# Designing a minibinder against an ascorbate-specific EIIA component

The target is the EIIA component of the ascorbate-specific phosphotransferase system of Malacoplasma iowae, or possibly one domain of it.

Target sequence: MNDKNMFVEMDFIVADSLDYKQAIELGVKLLEKNKKATIELKDAILESIEKNGPYFIVSPKLALAHAAPGDYCLEPSMSLIVFDKPISFSNDKKHDVQVLVTLSAPDATKHMDLIVWFAKIFGNQEIVEKLCNVKSINEIKTILGD

Starting binder, 64 residues: MITKKELLKLIEEFKKKTDGFVKYYLDILEKIVKKVDEDDDEFIEFLFILVMRAFYFYYLFKKQ

Folding the sequences together gives this model.
């Protein structure tokens, strides 16, 4: 894996009957599979959303699932999931999610570094639009330069 | 389009009104914005979106 690419794993998933909590779990499971986080990160993210509102919905179709550093974050990393169609968060379609990035941040310094990396990629709206139209993991890799 | 100076002032004001994870997250964003090239308009605008999402939903969700 190229060290410039902080995505420890990227996936393309068919979103049949998924809700946003299941989507967040899937993102965390990629980090857990790669020994970057424990499954408890999912609970921390969901609890944080419950307490603080839907801060993870960044812009149309794009979400950043993260929580405060804790023992569930083993190493700094990100995972990426692109769903084949939007997943509803609420009745407002502007809050639909199709590109989900999940962070594991062991401390505040690493959290800052990951957010900088995230923002440098996704600050270009064209990237999100391209990712929303992919049909396979190989197309994701082509867009992100894996 | 928001400037770097305006965004930093906004974050400082939002941090005063928040606690817990959201205050922590705004502090992270403030540190990032301080290091950003003031001419990098797209990056500044994206950071502004992150700041607004963190504060707006926190405020509505906690202050009903």
């Amino acid at each position: 894996m190229n060290d410039k690419n902080m995505f420890v794993e990227m996936d393309f998933i068919v979103a049949d009957s998924l809700d946003y909590k299941q989507a967040i779990e899937l993102g965390v499971k990629l980090l857990e599979k790669n020994k970057k986080a424990t499954i408890e990160l999912k609970d921390a993210i969901l609890e944080s959303i419950e307490k603080n509102g839907p801060y993870f919905i960044v812009s149309p179709k794009l979400a950043l699932a993260h929580a405060a550093p804790g023992d569930y974050c083993l190493e700094p990393s990100m995972s990426l999931i692109v769903f084949d169609k939007p997943i509803s968060f609420s009745n407002d379609k502007k809050h639909d999610v199709q590109v989900l990035v999940t962070l594991s941040a062991p401390d505040a310094t690493k959290h800052m570094d990951l957010i900088v990396w995230f923002a440098k990629i996704f600050g270009n709206q064209e990237i999100v639009e391209k990712l929303c139209n992919v049909k396979s993991i190989n197309e994701i890799k082509t867009i992100l330069g894996d | 389009m928001i400037t770097k100076k305006e965004l930093l002032k906004l974050i400082e004001e939002f941090k005063k009104k928040t606690d817990g994870f959201v205050k922590y997250y705004l502090d992270i964003l403030e540190k990032i914005v301080k290091k950003v090239d003031e001419d990098d308009d797209e990056f500044i605008e994206f950071l502004f979106i992150l700041v607004m999402r963190a504060f707006y939903f926190y405020y509505l969700f906690k202050k009903q």

The site spans the target loops carrying Tyr55, Val58 and His66 and the helical stretch from Ala108 to Lys120. The binder meets it with its second and third helices. All structures and binding outcomes here are predicted, and none is measured. Each mutant is made from, and compared with, the parent sequence, meaning the best binder so far.

## The target's Val58 and His66 loops

Following Arg53His, the binder is predicted to bind about as strongly as before, so the parent sequence stays. Arg53, on helix 3, packs against target Val58 and hydrogen-bonds to its backbone. Histidine does both, suggesting that arginine's long reach is dispensable.

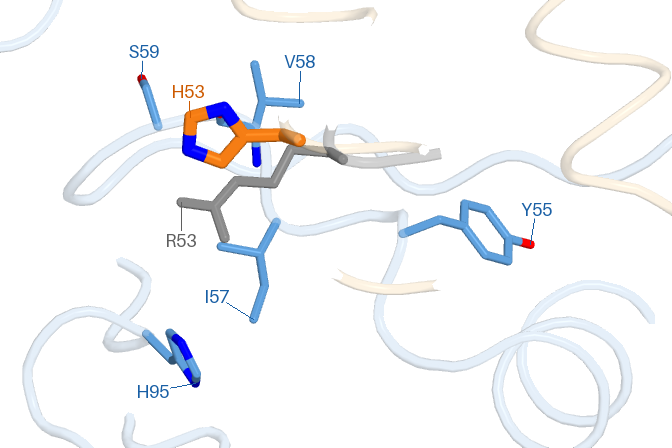
Arg53His beside target Val58 and Ser59, with the old side chain gray, the new one orange and target residues blue. Here and below, any dashes link polar atoms that lie close in one sampled model; the discussion ignores those that don't recur across predictions.

Swapping in Phe21His leaves a far weaker binder in the prediction. Phe21, on helix 2, rests on target Tyr55, Ala67 and Ala68. Histidine keeps these contacts and adds hydrogen bonds to Tyr55, His66 and the Ala68 backbone, although binder Phe46 loses its contact with target Val58 and Arg53 its hydrogen bond there. The new bonds may not repay the cost of burying a polar ring.

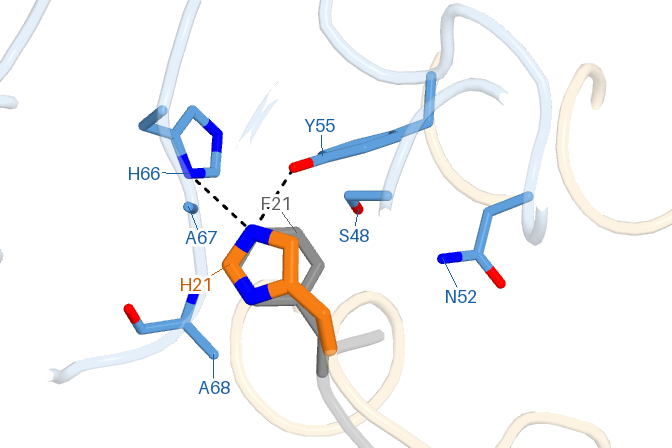
Phe21His among target Tyr55, His66, Ala67 and Ala68.

Put simply, Tyr25Asn makes the modelled binder stick much less tightly. Tyr25, one turn along helix 2, lies against target His66 and Ile115. Asparagine only grazes Tyr55, His66 and His111, and is probably too short and polar to fill the space.

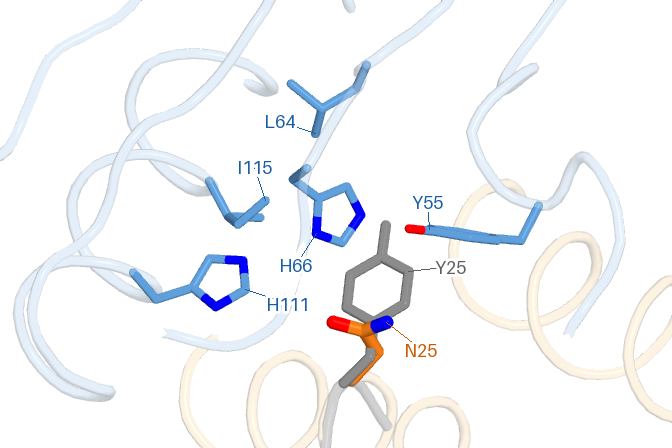
Tyr25Asn near target Tyr55, His66, His111 and Ile115.

With Tyr25Phe and Phe43Met together, predicted binding deteriorates. Phenylalanine retains target His66 and Ile115, and methionine, on helix 3, retains target Ala119 and Lys120, while binder Phe46 slips off target Val58. The missing hydroxyl or the missing ring at 43 could be responsible; this mutant cannot separate them.

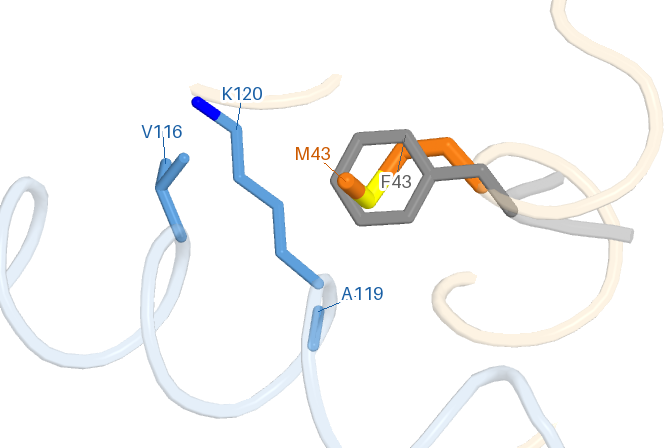
Phe43Met against target Val116, Ala119 and Lys120.

Following Tyr25Arg and Leu47Met, the binder is expected to bind far more weakly. Arginine hydrogen-bonds to target His66 and packs on Tyr55, but gives up Ile115. Binder position 47 only brushes target Ala119 with either side chain. Putting a charge beside a hydrophobic surface is the likelier cause, though it is not tested alone.

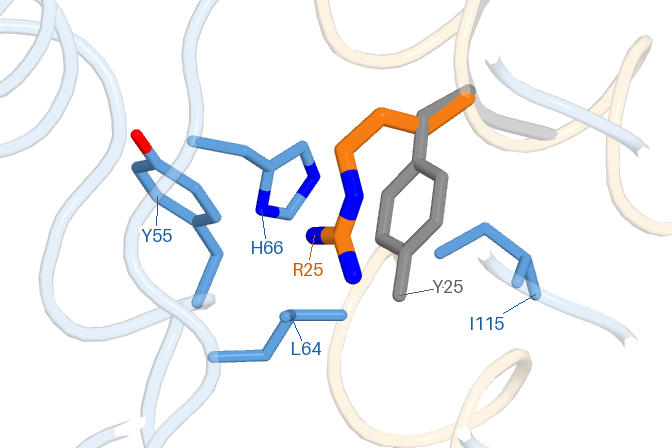
Tyr25Arg among target Tyr55, Leu64, His66 and Ile115.

## The target's Ala108–Lys120 stretch and neighbouring loops

Swapping in Ile32Val and Tyr58Phe lowers predicted binding. Valine, on helix 2, still meets target Met112, Ile115 and Val116, and binder position 58 remains at the fringe of target Asn52. The smaller valine may fill its hydrophobic patch less well, but either substitution could contribute.

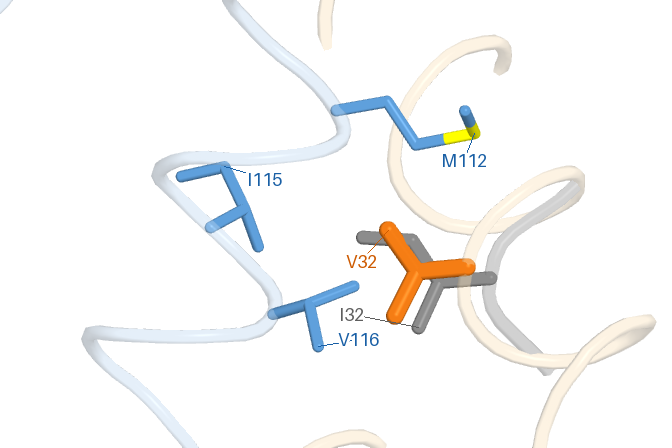
Ile32Val against target Met112, Ile115 and Val116.

Tyr25Met makes the binder stick much less tightly in the model. Methionine reaches target His66 and Ile115 just as tyrosine does, so the contacts alone do not explain the drop. Every non-aromatic replacement here comes with a large loss, and the phenylalanine mutant with a smaller one, which suggests that a flat, rigid ring matters.

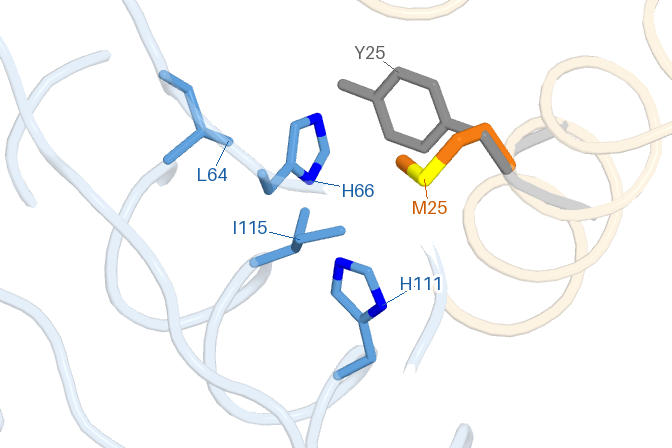
Tyr25Met near target Leu64, His66, His111 and Ile115.

For Tyr24Phe, computed binding falls relative to the parent sequence. The ring, on helix 2, still packs against target Pro69, Ala108 and His111, but the hydrogen bond to His111 disappears. Since only a hydroxyl is removed, that bond probably contributes.

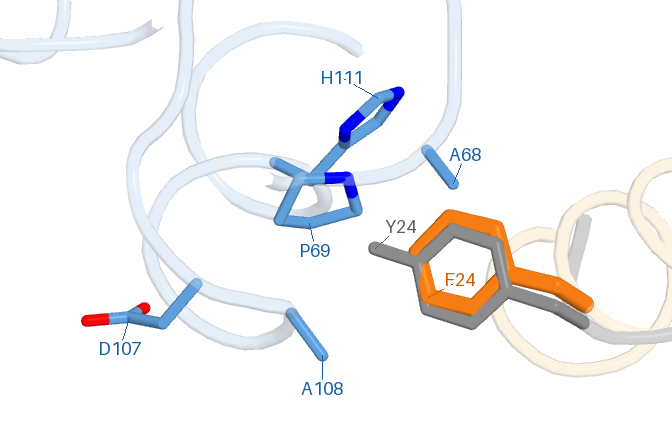
Tyr24Phe beside target Pro69, Ala108 and His111.

Following Ile32Tyr, predicted binding is far weaker. The mutant has no reliable placement on the target, so its contacts cannot be read. A bulky ring plausibly overfills the space that isoleucine occupies against target Met112, Ile115 and Val116.

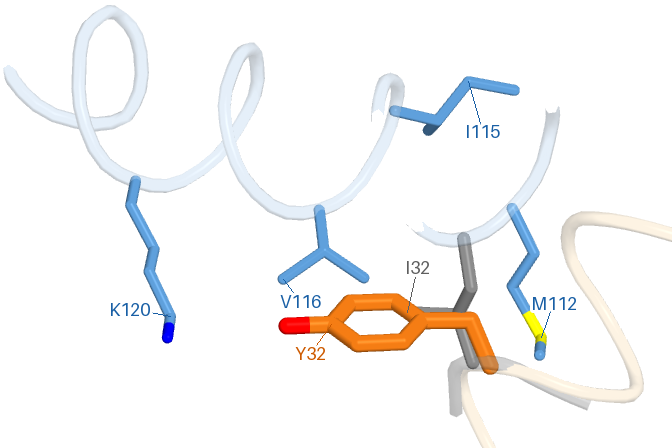
Ile32Tyr with target Met112, Ile115, Val116 and Lys120.

Swapping in Arg53Met and Phe57Leu is expected to leave a much weaker binder. Methionine packs on target Val58 but loses the backbone hydrogen bond. Leucine, one turn along helix 3, keeps target Pro54 and trades His95 for Ile57. Losing the polar group at 53, the ring at 57, or both could account for the drop.

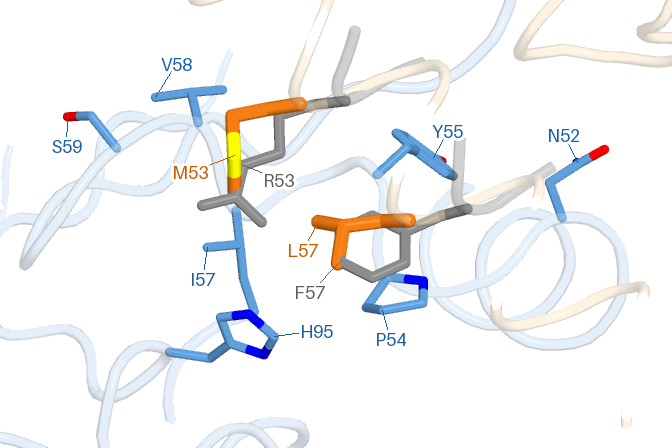
Arg53Met and Phe57Leu near target Pro54, Ile57, Val58 and His95.

Together, Phe43Tyr and Ala54Glu make the modelled binder stick far less tightly. Tyrosine keeps target Ala119 but loses Lys120, while glutamate packs on target Tyr55, which alanine scarcely reaches. Both add polar groups where the binder was nonpolar, and the cost of shielding either from water may be to blame.

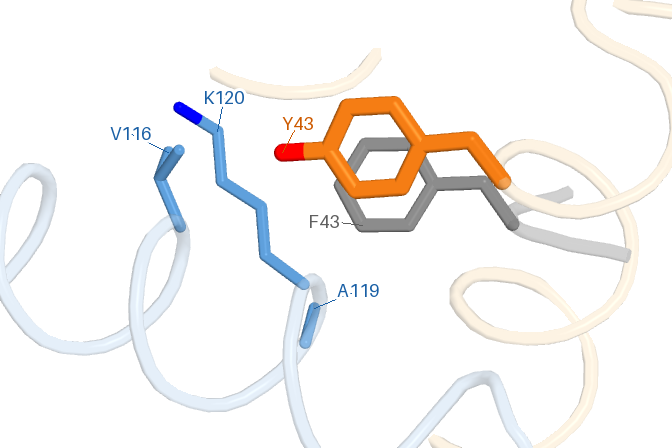
Phe43Tyr beside target Val116, Ala119 and Lys120.

With Tyr24Met and Phe46Arg, predicted binding deteriorates sharply, and no trustworthy pose emerges. The pair removes the ring and hydroxyl that engage target His111, and puts a charge where Phe46, on helix 3, meets target Val58, Phe118, Ala119, Phe122 and Gly123. Either could be disruptive. The starting design remains the parent sequence.

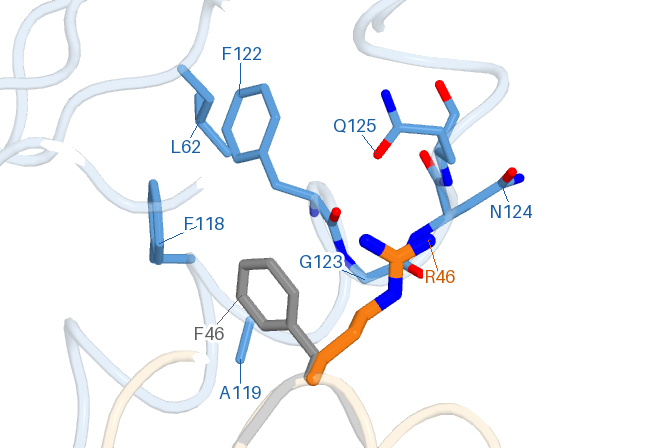
Phe46Arg, laid onto the earlier design's pose, near target Leu62, Phe118, Ala119, Phe122 and Gly123.

## Around target Met112, the Glu50–Val58 segment and Gly123

Following Lys35Glu, the binder is computed to bind about as well as before, and the substitution is not kept. Lysine, on helix 2, just skims target Met112, and glutamate makes no lasting contact. The charge here seems to matter little.

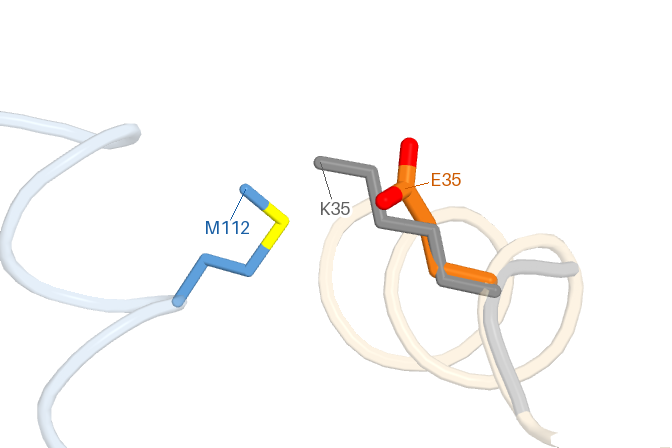
Lys35Glu near target Met112.

Swapping in Arg53Lys leaves a roughly equal binder by prediction, and the parent sequence stands. Lysine packs on target Val58 without the backbone hydrogen bond, so that bond appears optional. Its loss alone is therefore unlikely to explain the Arg53Met and Phe57Leu mutant, which leaves the missing ring or a wholly nonpolar residue at 53 as candidates.

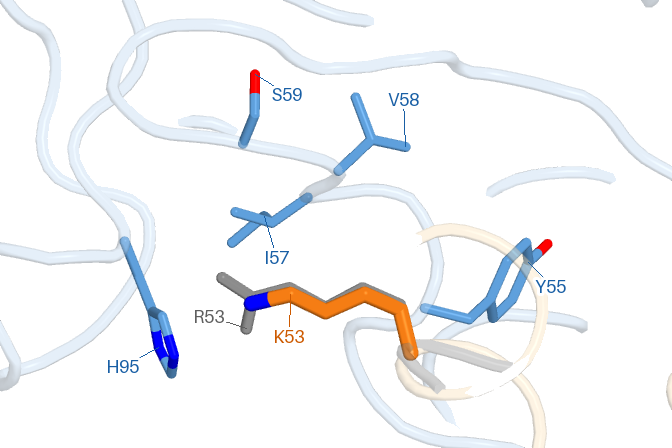
Arg53Lys beside target Ile57, Val58 and Ser59.

Val51Ala with Phe61His makes the binder stick more tightly in the prediction, and this mutant becomes the parent sequence. Binder position 51 has no stable target contact either way. Late in helix 3, histidine keeps phenylalanine's packing on target Lys51, Asn52 and Gly53 and adds hydrogen bonds to the backbone of Glu50 and Lys51. A polar ring plausibly suits the backbone at this helix end, although Val51Ala may help indirectly.

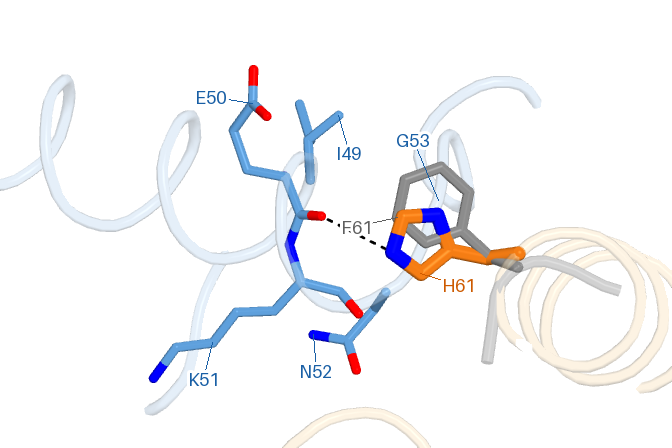
Phe61His beside target Glu50, Lys51, Asn52 and Gly53.

For Val22Ile, predicted binding improves on the new parent sequence, and the substitution is carried forward. Valine, on helix 2, packs against target Asn52. Isoleucine keeps that contact and reaches Tyr55 too, so its extra carbon probably fills a small gap.

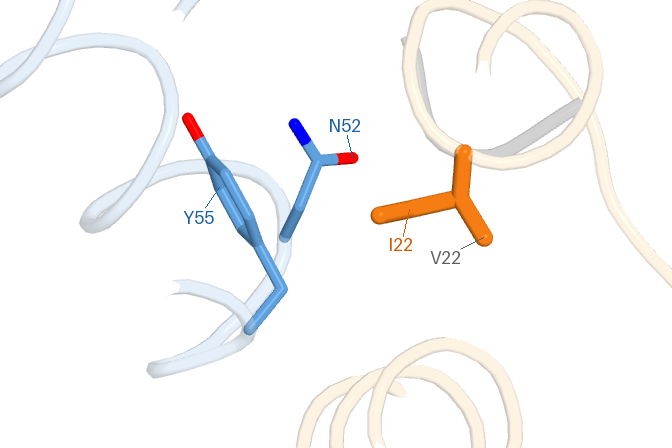
Val22Ile against target Asn52 and Tyr55.

Following Ile28Phe, the binder is expected to bind much more weakly, and the substitution is dropped. Isoleucine, on helix 2, sits against target Ala108 and Met112, whereas the mutant yields no dependable pose. As at position 32, there may be too little room for a ring between the helices.

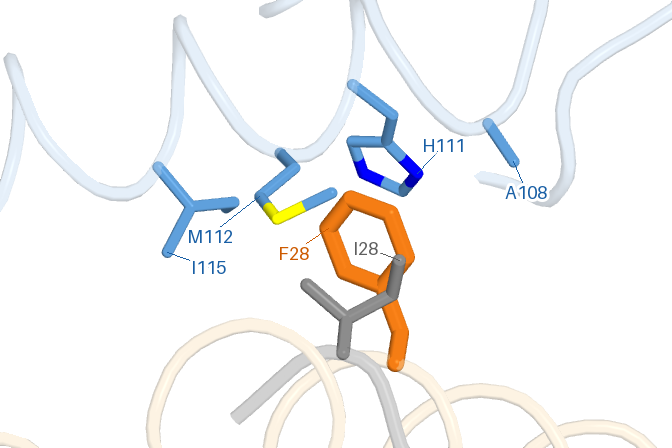
Ile28Phe with target Ala108, His111, Met112 and Ile115.

Swapping in Glu42Gln leaves predicted binding essentially unchanged, and the parent sequence is retained. Both side chains, early in helix 3, lie against target Gly123, which suggests that this contact does not depend on charge.

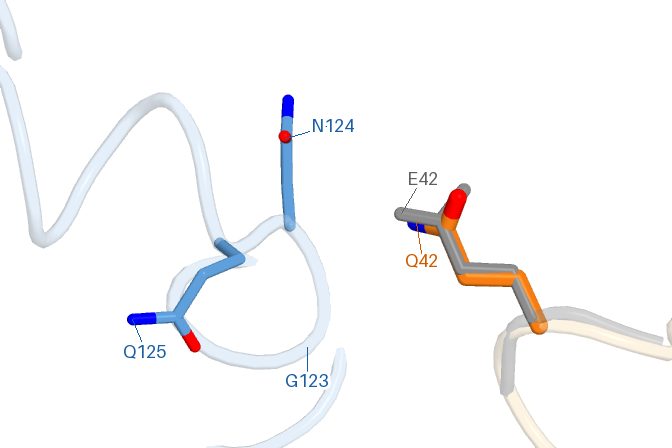
Glu42Gln near target Gly123, Asn124 and Gln125.

## The whole interface

The best design carries Val22Ile, Val51Ala and Phe61His. It is predicted to bind better than the starting design, with a confidently modelled interface.

Final sequence: MITKKELLKLIEEFKKKTDGFIKYYLDILEKIVKKVDEDDDEFIEFLFILAMRAFYFYYLHKKQ

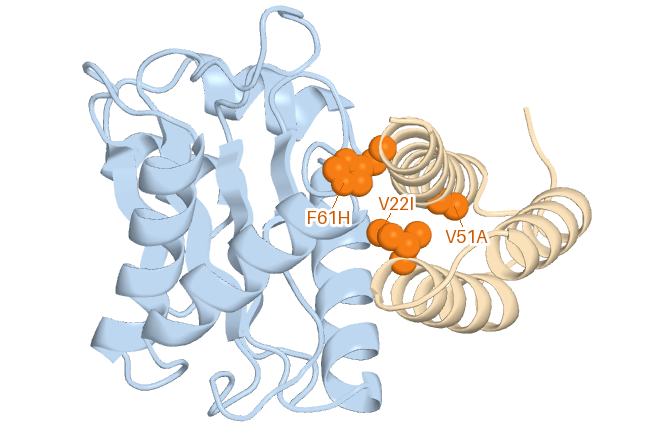
The final complex, with the target pale blue, the binder pale orange and side chains that differ from the start as orange spheres.

On binder helix 2, the predictions favor phenylalanine at 21 against target Tyr55, Ala67 and Ala68, and isoleucine at 22 reaching Asn52 and Tyr55. They favor tyrosine at 24, with its hydroxyl bonded to target His111, and an aromatic ring at 25 against His66 and Ile115. Isoleucines at 28 and 32 suit the target helix around Met112.

On helix 3, they favor keeping phenylalanine at 43 by target Ala119 and Lys120, at 46 by Phe118 and Phe122, and at 57 by Pro54 and His95. They also favor histidine at 61, bonded to the backbone of target Glu50 and Lys51. The evidence for all four comes from paired substitutions. The salt bridge from binder Asp40 to target Lys120 and the packing of binder Leu50 on target Val58 persist but are untested. Binder position 53 accepts arginine, histidine or lysine, and 35 and 42 tolerate the charge changes tried.

The predictions argue against bulky rings at binder positions 28 and 32, non-aromatic residues at 25, and polar groups in place of the hydrophobic packing at 21 and possibly 46, even where a new hydrogen bond forms, as it does at 21.